The target was a DUF4332 domain-containing protein from Cyanophyceae.

Target sequence: MSAKNTNNQNRIQSRDWPIEQLPGLSDEEQSQLHNFGIPSTVALIKQGKTLEKRLALANKLQIHLQYVNKWMALADLARIPSVGIQYCGLLLHAGIASVAQLAQTPSHRLHQQIMRLQVATMQRRDLCPAIELVQQWSQQAKIVGNGE

Starting minibinder sequence: SKKFDEKEFEEFFKEKFEFYVKLANISKELSEDEIIKKLASNGFSMEVLRVGYNSDYSEEDFDKFFDAFIRLTKKYVKKFKQ

Computed backbone of the complex, before any changes:
């Protein structure tokens, strides 16, 4: 099976991940989300789009609303291909909670913030992304944000 | 543009620090770095840094805000462990 590439330049598409790949969910939480018809990150975003929906989900799961808000942020960020499940948690650590916010955050500033945070924690310097990757995040966030 | 007010920010910061320590059931036995990581992974940074990202700060005032966030995080984690 071969993929046809009708546009080789910057075809960036929103990603959808199995819910099990999203960081920070317990096995029980993953099972509950499946039981409620939420098997993927896009499904989660759909079911949590409004505060009313997030409150309803938190009530159904019998958890604090903040856990749902955290999952929503991670799921939204993971839509960006260069972020994915690998970097959505790091962005949350840096205070980025949405594709829209990432698109509006200057990439040089974000890179410096991540570096400063990693120095302050003293544990993750070797996992700091290069500025080129952070620039790619910002570029892809603008494309994903406009498309959806 | 808005001027950064560290006293006002610290009141908000303290409220959220206490909330997230309780929410995430963070143990005083964890190292300072582990506590900071647990706070961040549970959305503390997301919620607290939103104030600065949503404010109309100059670059200079945003830098003061972000420096305060880092400094206050270390301060409150140390106090928590005492």
């Amino acid at each position: 099976m071969s993929a046809k590439n009708t546009n080789n330049q910057n075809r960036i598409q929103s990603r959808d991940w199995p819910i099990e790949q999203l960081p920070g969910l317990s096995d029980e939480e993953q099972s509950q989300l499946h039981n409620f018809g939420i098997p993927s990150t896009v499904a989660l975003i759909k079911q949590g789009k409004t505060l009313e929906k997030r409150l309803a989900l938190a009530n159904k799961l019998q958890i604090h609303l903040q856990y749902v808000n955290k999952w929503m942020a991670l799921a939204d960020l993971a839509r960006i291909p260069s972020v994915g499940i690998q970097y959505c948690g790091l962005l949350l650590h840096a205070g980025i909670a949405s594709v829209a916010q990432l698109a509006q955050t200057p990439s040089h500033r974000l890179h410096q913030q991540i570096m400063r945070l990693q120095v302050a924690t003293m544990q993750r310097r070797d996992l700091c992304p290069a500025i080129e990757l952070v620039q790619q995040w910002s570029q892809q966030a603008k494309i994903v944000g406009n498309g959806e | 543009s808005k001027k950064f007010d560290e006293k006002e920010f610290e009141e908000f910061f303290k409220e959220k620090f206490e909330f997230y320590v309780k929410l995430a059931n963070i143990s005083k036995e964890l190292s300072e770095d582990e506590i900071i990581k647990k706070l961040a992974s549970n959305g503390f940074s997301m919620e607290v840094l939103r104030v600065g990202y949503n404010s109309d700060y100059s670059e200079e005032d945003f830098d003061k805000f972000f420096d305060a966030f880092i400094r206050l995080t270390k301060k409150y984690v140390k106090k928590f462990k005492q």

All structures and changes in binding described here were predicted by calculation rather than measured.

The first trial combined M46T, in the binder's third helix, with F66D, in its fourth. M46 had rested against target L92 and A97, and F66 against target Q113, R116 and L117. Predicted binding was greatly reduced, and the starting design remained the incumbent. The variant could not be placed reliably on the target, although the loss of two large hydrophobic side chains was a plausible cause.

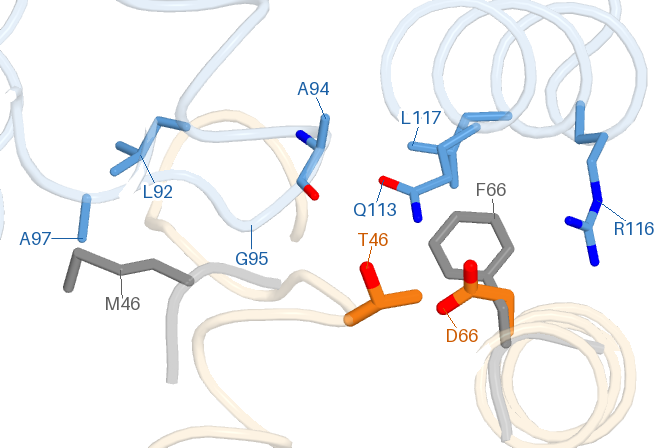
M46T and F66D overlaid on the earlier pose, with old side chains gray, new ones orange, and target residues, including L92, A97, Q113 and L117, blue. Throughout, dashed lines are the polar contacts of just the one model drawn; some don't hold up in repeat predictions, and the text doesn't count them.

Next came D33Y in helix 2 and R50Q in helix 3. D33 had only grazed target T121 and M122, while R50 had no stable partner. The calculation favored the pair, and both were carried forward. Y33 packed against target M122 and Q123, and Q50 hydrogen-bonded to target Q101 and the G95 backbone. Either swap could have supplied the gain.

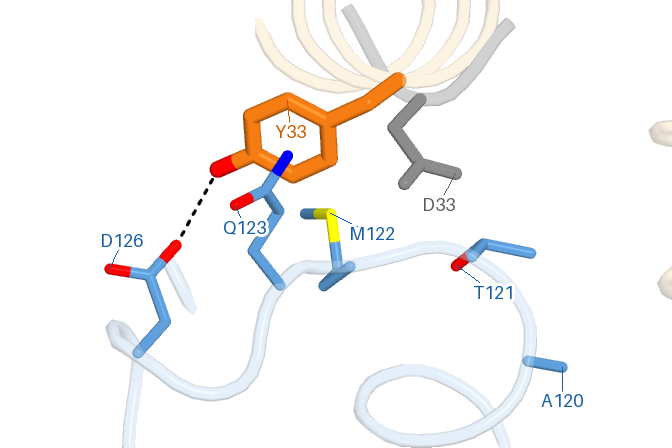
D33Y beside target T121, M122 and Q123.

F66Y added a hydroxyl to the ring lying against target Q113, R116 and L117. Predicted binding was essentially unchanged, so the incumbent stood. Y66 hydrogen-bonded to the backbone of target A94, but binder Y53 lost its own bond there and binder N42 lost one to target K70, suggesting an exchange without net benefit.

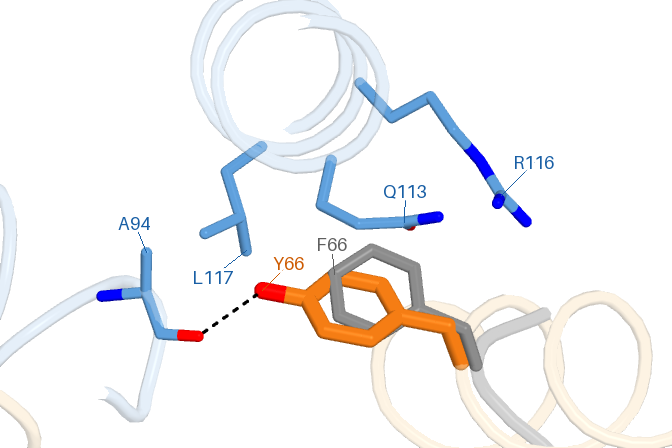
F66Y among target A94, Q113, R116 and L117.

I70Y and K74L altered helix 4 residues that had touched target R116 and A120, respectively. This variant was predicted to bind more weakly. Y70 spread over target R116, L117 and A120, but L74 made no lasting contact and binder F66 parted from target L117. Crowding by tyrosine or loss of the lysine contact may have been responsible.

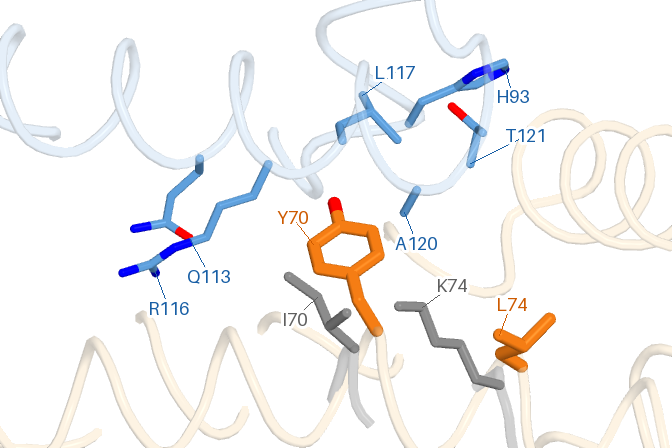
I70Y and K74L near target R116, L117 and A120.

In helix 2, A40F enlarged a small residue seated against target H93. Predicted binding improved, making this variant the incumbent. F40 kept that contact and also reached target L117, while binder L49 and I70 gained packing on target A94 and A120, respectively. The ring probably filled hydrophobic space that alanine had left open.

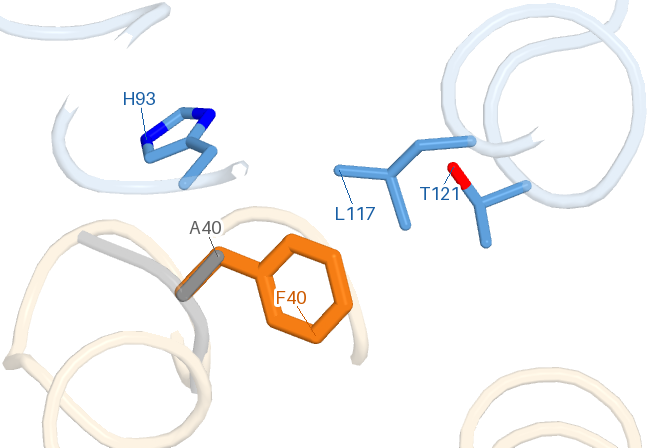
A40F with target H93, L117 and T121.

L23R in helix 1 was then paired with F40P. L23 had lain against target H64 and Y67, with a backbone hydrogen bond to the latter, and F40 against target H93 and L117. The calculation strongly disfavored the combination. R23 bonded to target H64 but lost the backbone bond, P40 touched only target H93, and binder S45 lost its bond to that histidine's backbone. Proline may have distorted helix 2, although its effect was not isolated.

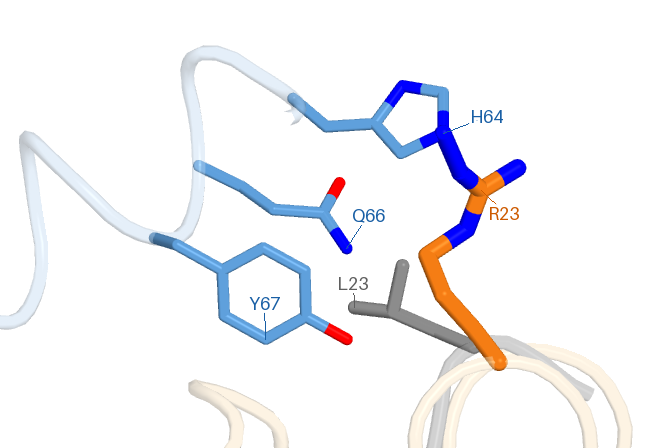
L23R beside target H64, Q66 and Y67.

I36A in helix 2 and L49S in helix 3 shortened two side chains, the first touching target T121 and the second target A94 and G95. Predicted binding was reduced. Both replacements merely brushed their former partners, and new hydrogen bonds from binder S41 and N42 apparently could not replace the hydrophobic packing.

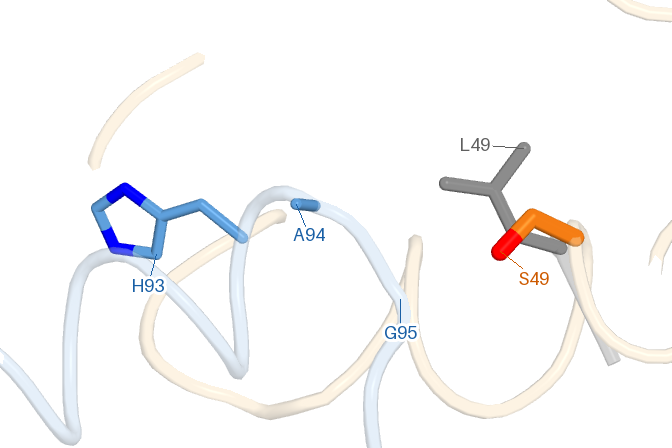
L49S near target H93, A94 and G95.

E47D in helix 3 and E59D in helix 4 trimmed acidic residues in faint contact with target Q66 and R109, respectively. The calculation showed no clear preference, and neither was retained. D47 stayed peripheral, while D59 formed a salt bridge with target R109, perhaps offset by hydrogen bonds lost from binder Q50 and Y53.

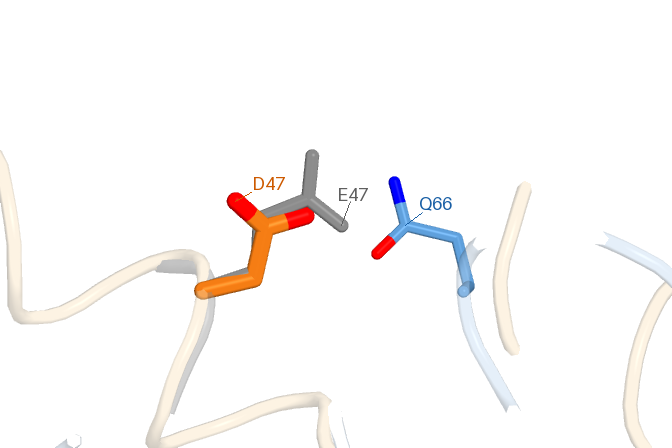
E47D next to target Q66.

The following trial joined Q50R to K74Y. Q50 had hydrogen-bonded to target G95 and Q101, and K74 had packed against target A120 and bonded to its backbone. Weaker binding was predicted. Y74 preserved both of the lysine's interactions, whereas R50 scarcely reached target G95, which pointed to the lost glutamine bonds as the likelier cause.

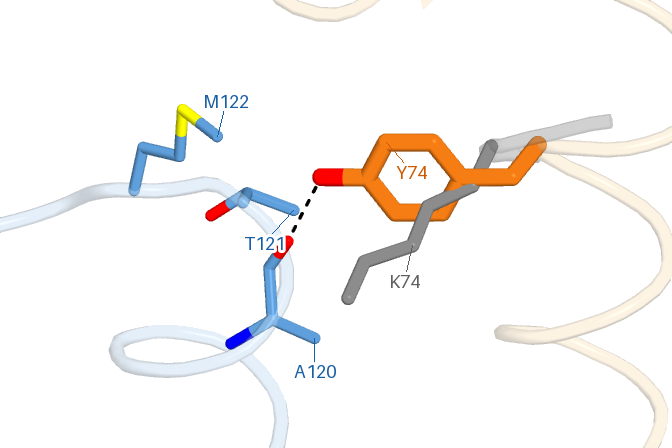
K74Y alongside target A120, T121 and M122.

I70V removed one carbon from a side chain resting on target R116 and A120. Predicted binding stayed about level, and isoleucine was kept. V70 only skimmed target L117, A120 and T121, implying that close packing here contributed little.

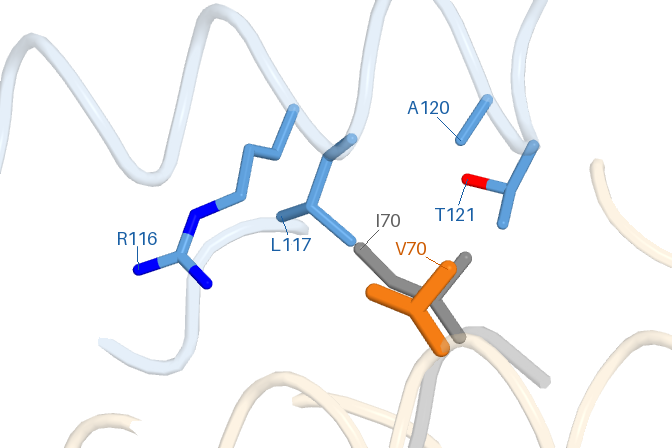
I70V facing target R116, L117, A120 and T121.

F66H put a smaller, more polar ring where phenylalanine touched target Q113 and R116. The swap was neither favored nor disfavored by the calculation and was not adopted. H66 packed against and hydrogen-bonded to target Q113, possibly compensating for the lost contact with target R116.

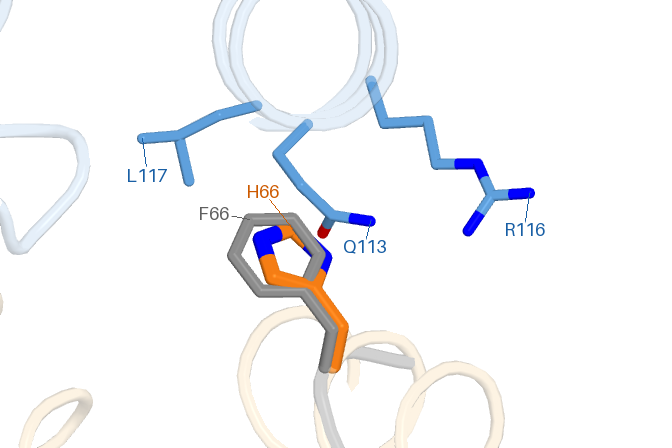
F66H with target Q113, R116 and L117.

Y20F in helix 1 accompanied F69Y in helix 4. Y20 had both packed against and bonded to target Q66, while F69 had hardly met target L117. Predicted binding was again little changed, leaving the incumbent in place. F20 kept the packing without the bond, and Y69 settled against target L117. Small gains and losses here and elsewhere may have cancelled.

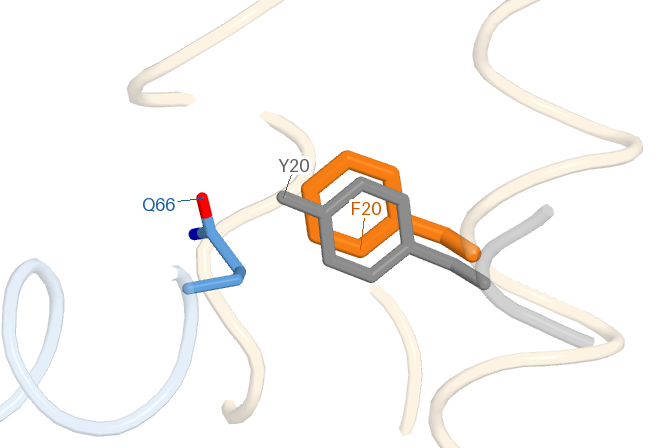
Y20F beside target Q66.

N42H in helix 2 was tested with F62M in helix 4. N42 had lightly touched target Y67 and K70, and F62 had covered target R109 and Q113. The variant was predicted to bind about as tightly as the incumbent and was set aside. H42 gained packing on target Y67 as M62 gave up target Q113, plausibly an even trade.

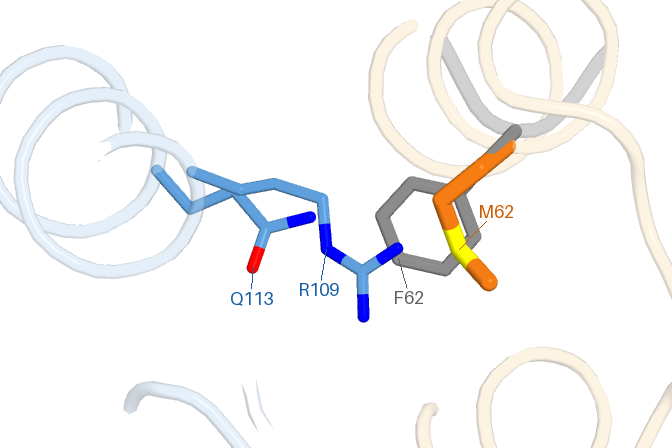
F62M near target R109 and Q113.

F19V in helix 1 and S41D in helix 2 followed. F19 had leaned on target H64, and S41 had made a backbone hydrogen bond with target K70. Tighter binding was predicted, and both swaps entered the incumbent. D41 hydrogen-bonded to target H93, and binder N42 to target K70, whereas V19 only grazed target Q66 and binder Y20 lost its bond there. The pairing of carboxylate and histidine was a reasonable explanation, but neither swap was tested alone.

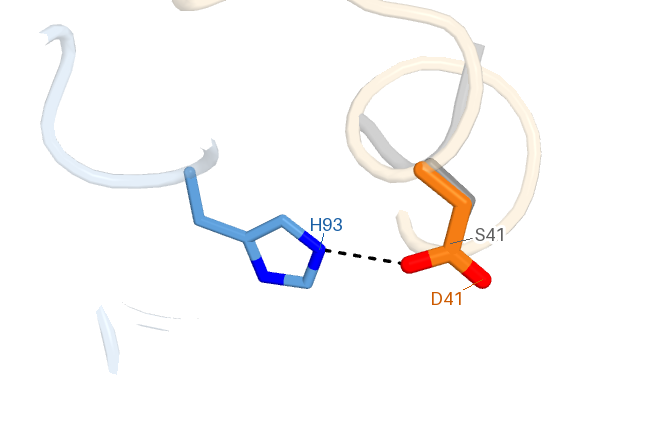
S41D next to target H93.

L23Q and D41Y replaced the leucine lying across target H64, Q66 and Y67 and the aspartate bonded to target H93. The pair was disfavored by the calculation. Q23 bonded to target Q66 but left Y67, and Y41 touched target G24 and K70 instead of H93. Either lost interaction could have mattered.

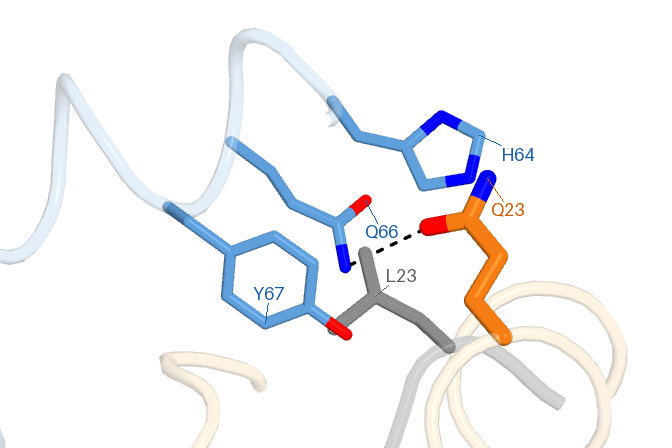
L23Q among target H64, Q66 and Y67.

Y33D was combined with M46F, where Y33 had packed against target M122, and M46 against target N69, L92 and A97. Predicted binding was reduced. F46 kept the methionine's partners and added target A73, while D33 made only glancing contacts. Losing the tyrosine's packing seemed the simpler explanation, consistent with the second trial, although a poor fit of the rigid phenylalanine could not be excluded.

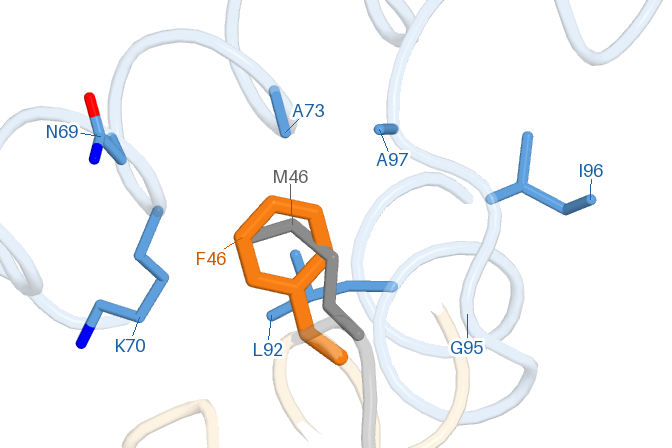
M46F with target N69, A73, L92 and A97.

The best design overall carried F19V, D33Y, A40F, S41D and R50Q. Its interface was modelled with confidence, and it was predicted to bind far more tightly than the starting design.

Final sequence: SKKFDEKEFEEFFKEKFEVYVKLANISKELSEYEIIKKLFDNGFSMEVLQVGYNSDYSEEDFDKFFDAFIRLTKKYVKKFKQ

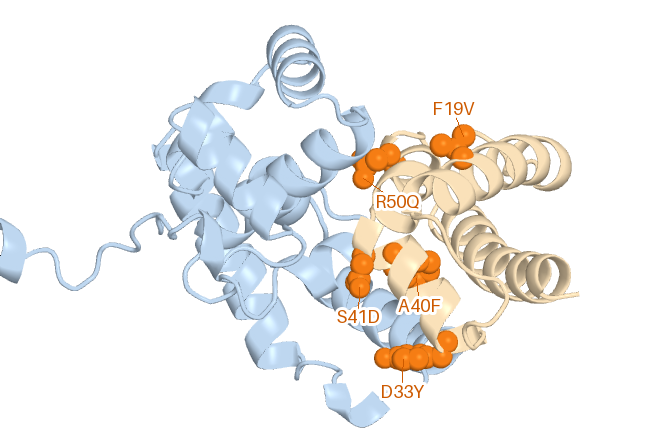
The whole final complex, with the target pale blue, the binder pale orange, and side chains differing from the start as orange spheres.

Taken together, the predictions favored hydrophobic packing supported by well-placed hydrogen bonds. The clearest preference was for phenylalanine at binder position 40, against target H93 and L117. Paired swaps suggested, less directly, tyrosine at 33 against target M122, leucine at 23 against target H64 and Y67, and sizeable nonpolar side chains at 36, 46 and 49. The favored polar residues were aspartate at 41, bonding to target H93, and glutamine at 50, bonding to target G95 and Q101. Binder position 66 accepted phenylalanine, tyrosine or histidine, and conservative changes at 20, 47, 59, 69 and 70 made little difference. The calculation disfavored combinations that put proline in helix 2, aspartate at 66 or polar residues at 23, that shrank the hydrophobic side chains of helices 2 and 3, or that paired tyrosine at 70 with leucine at 74.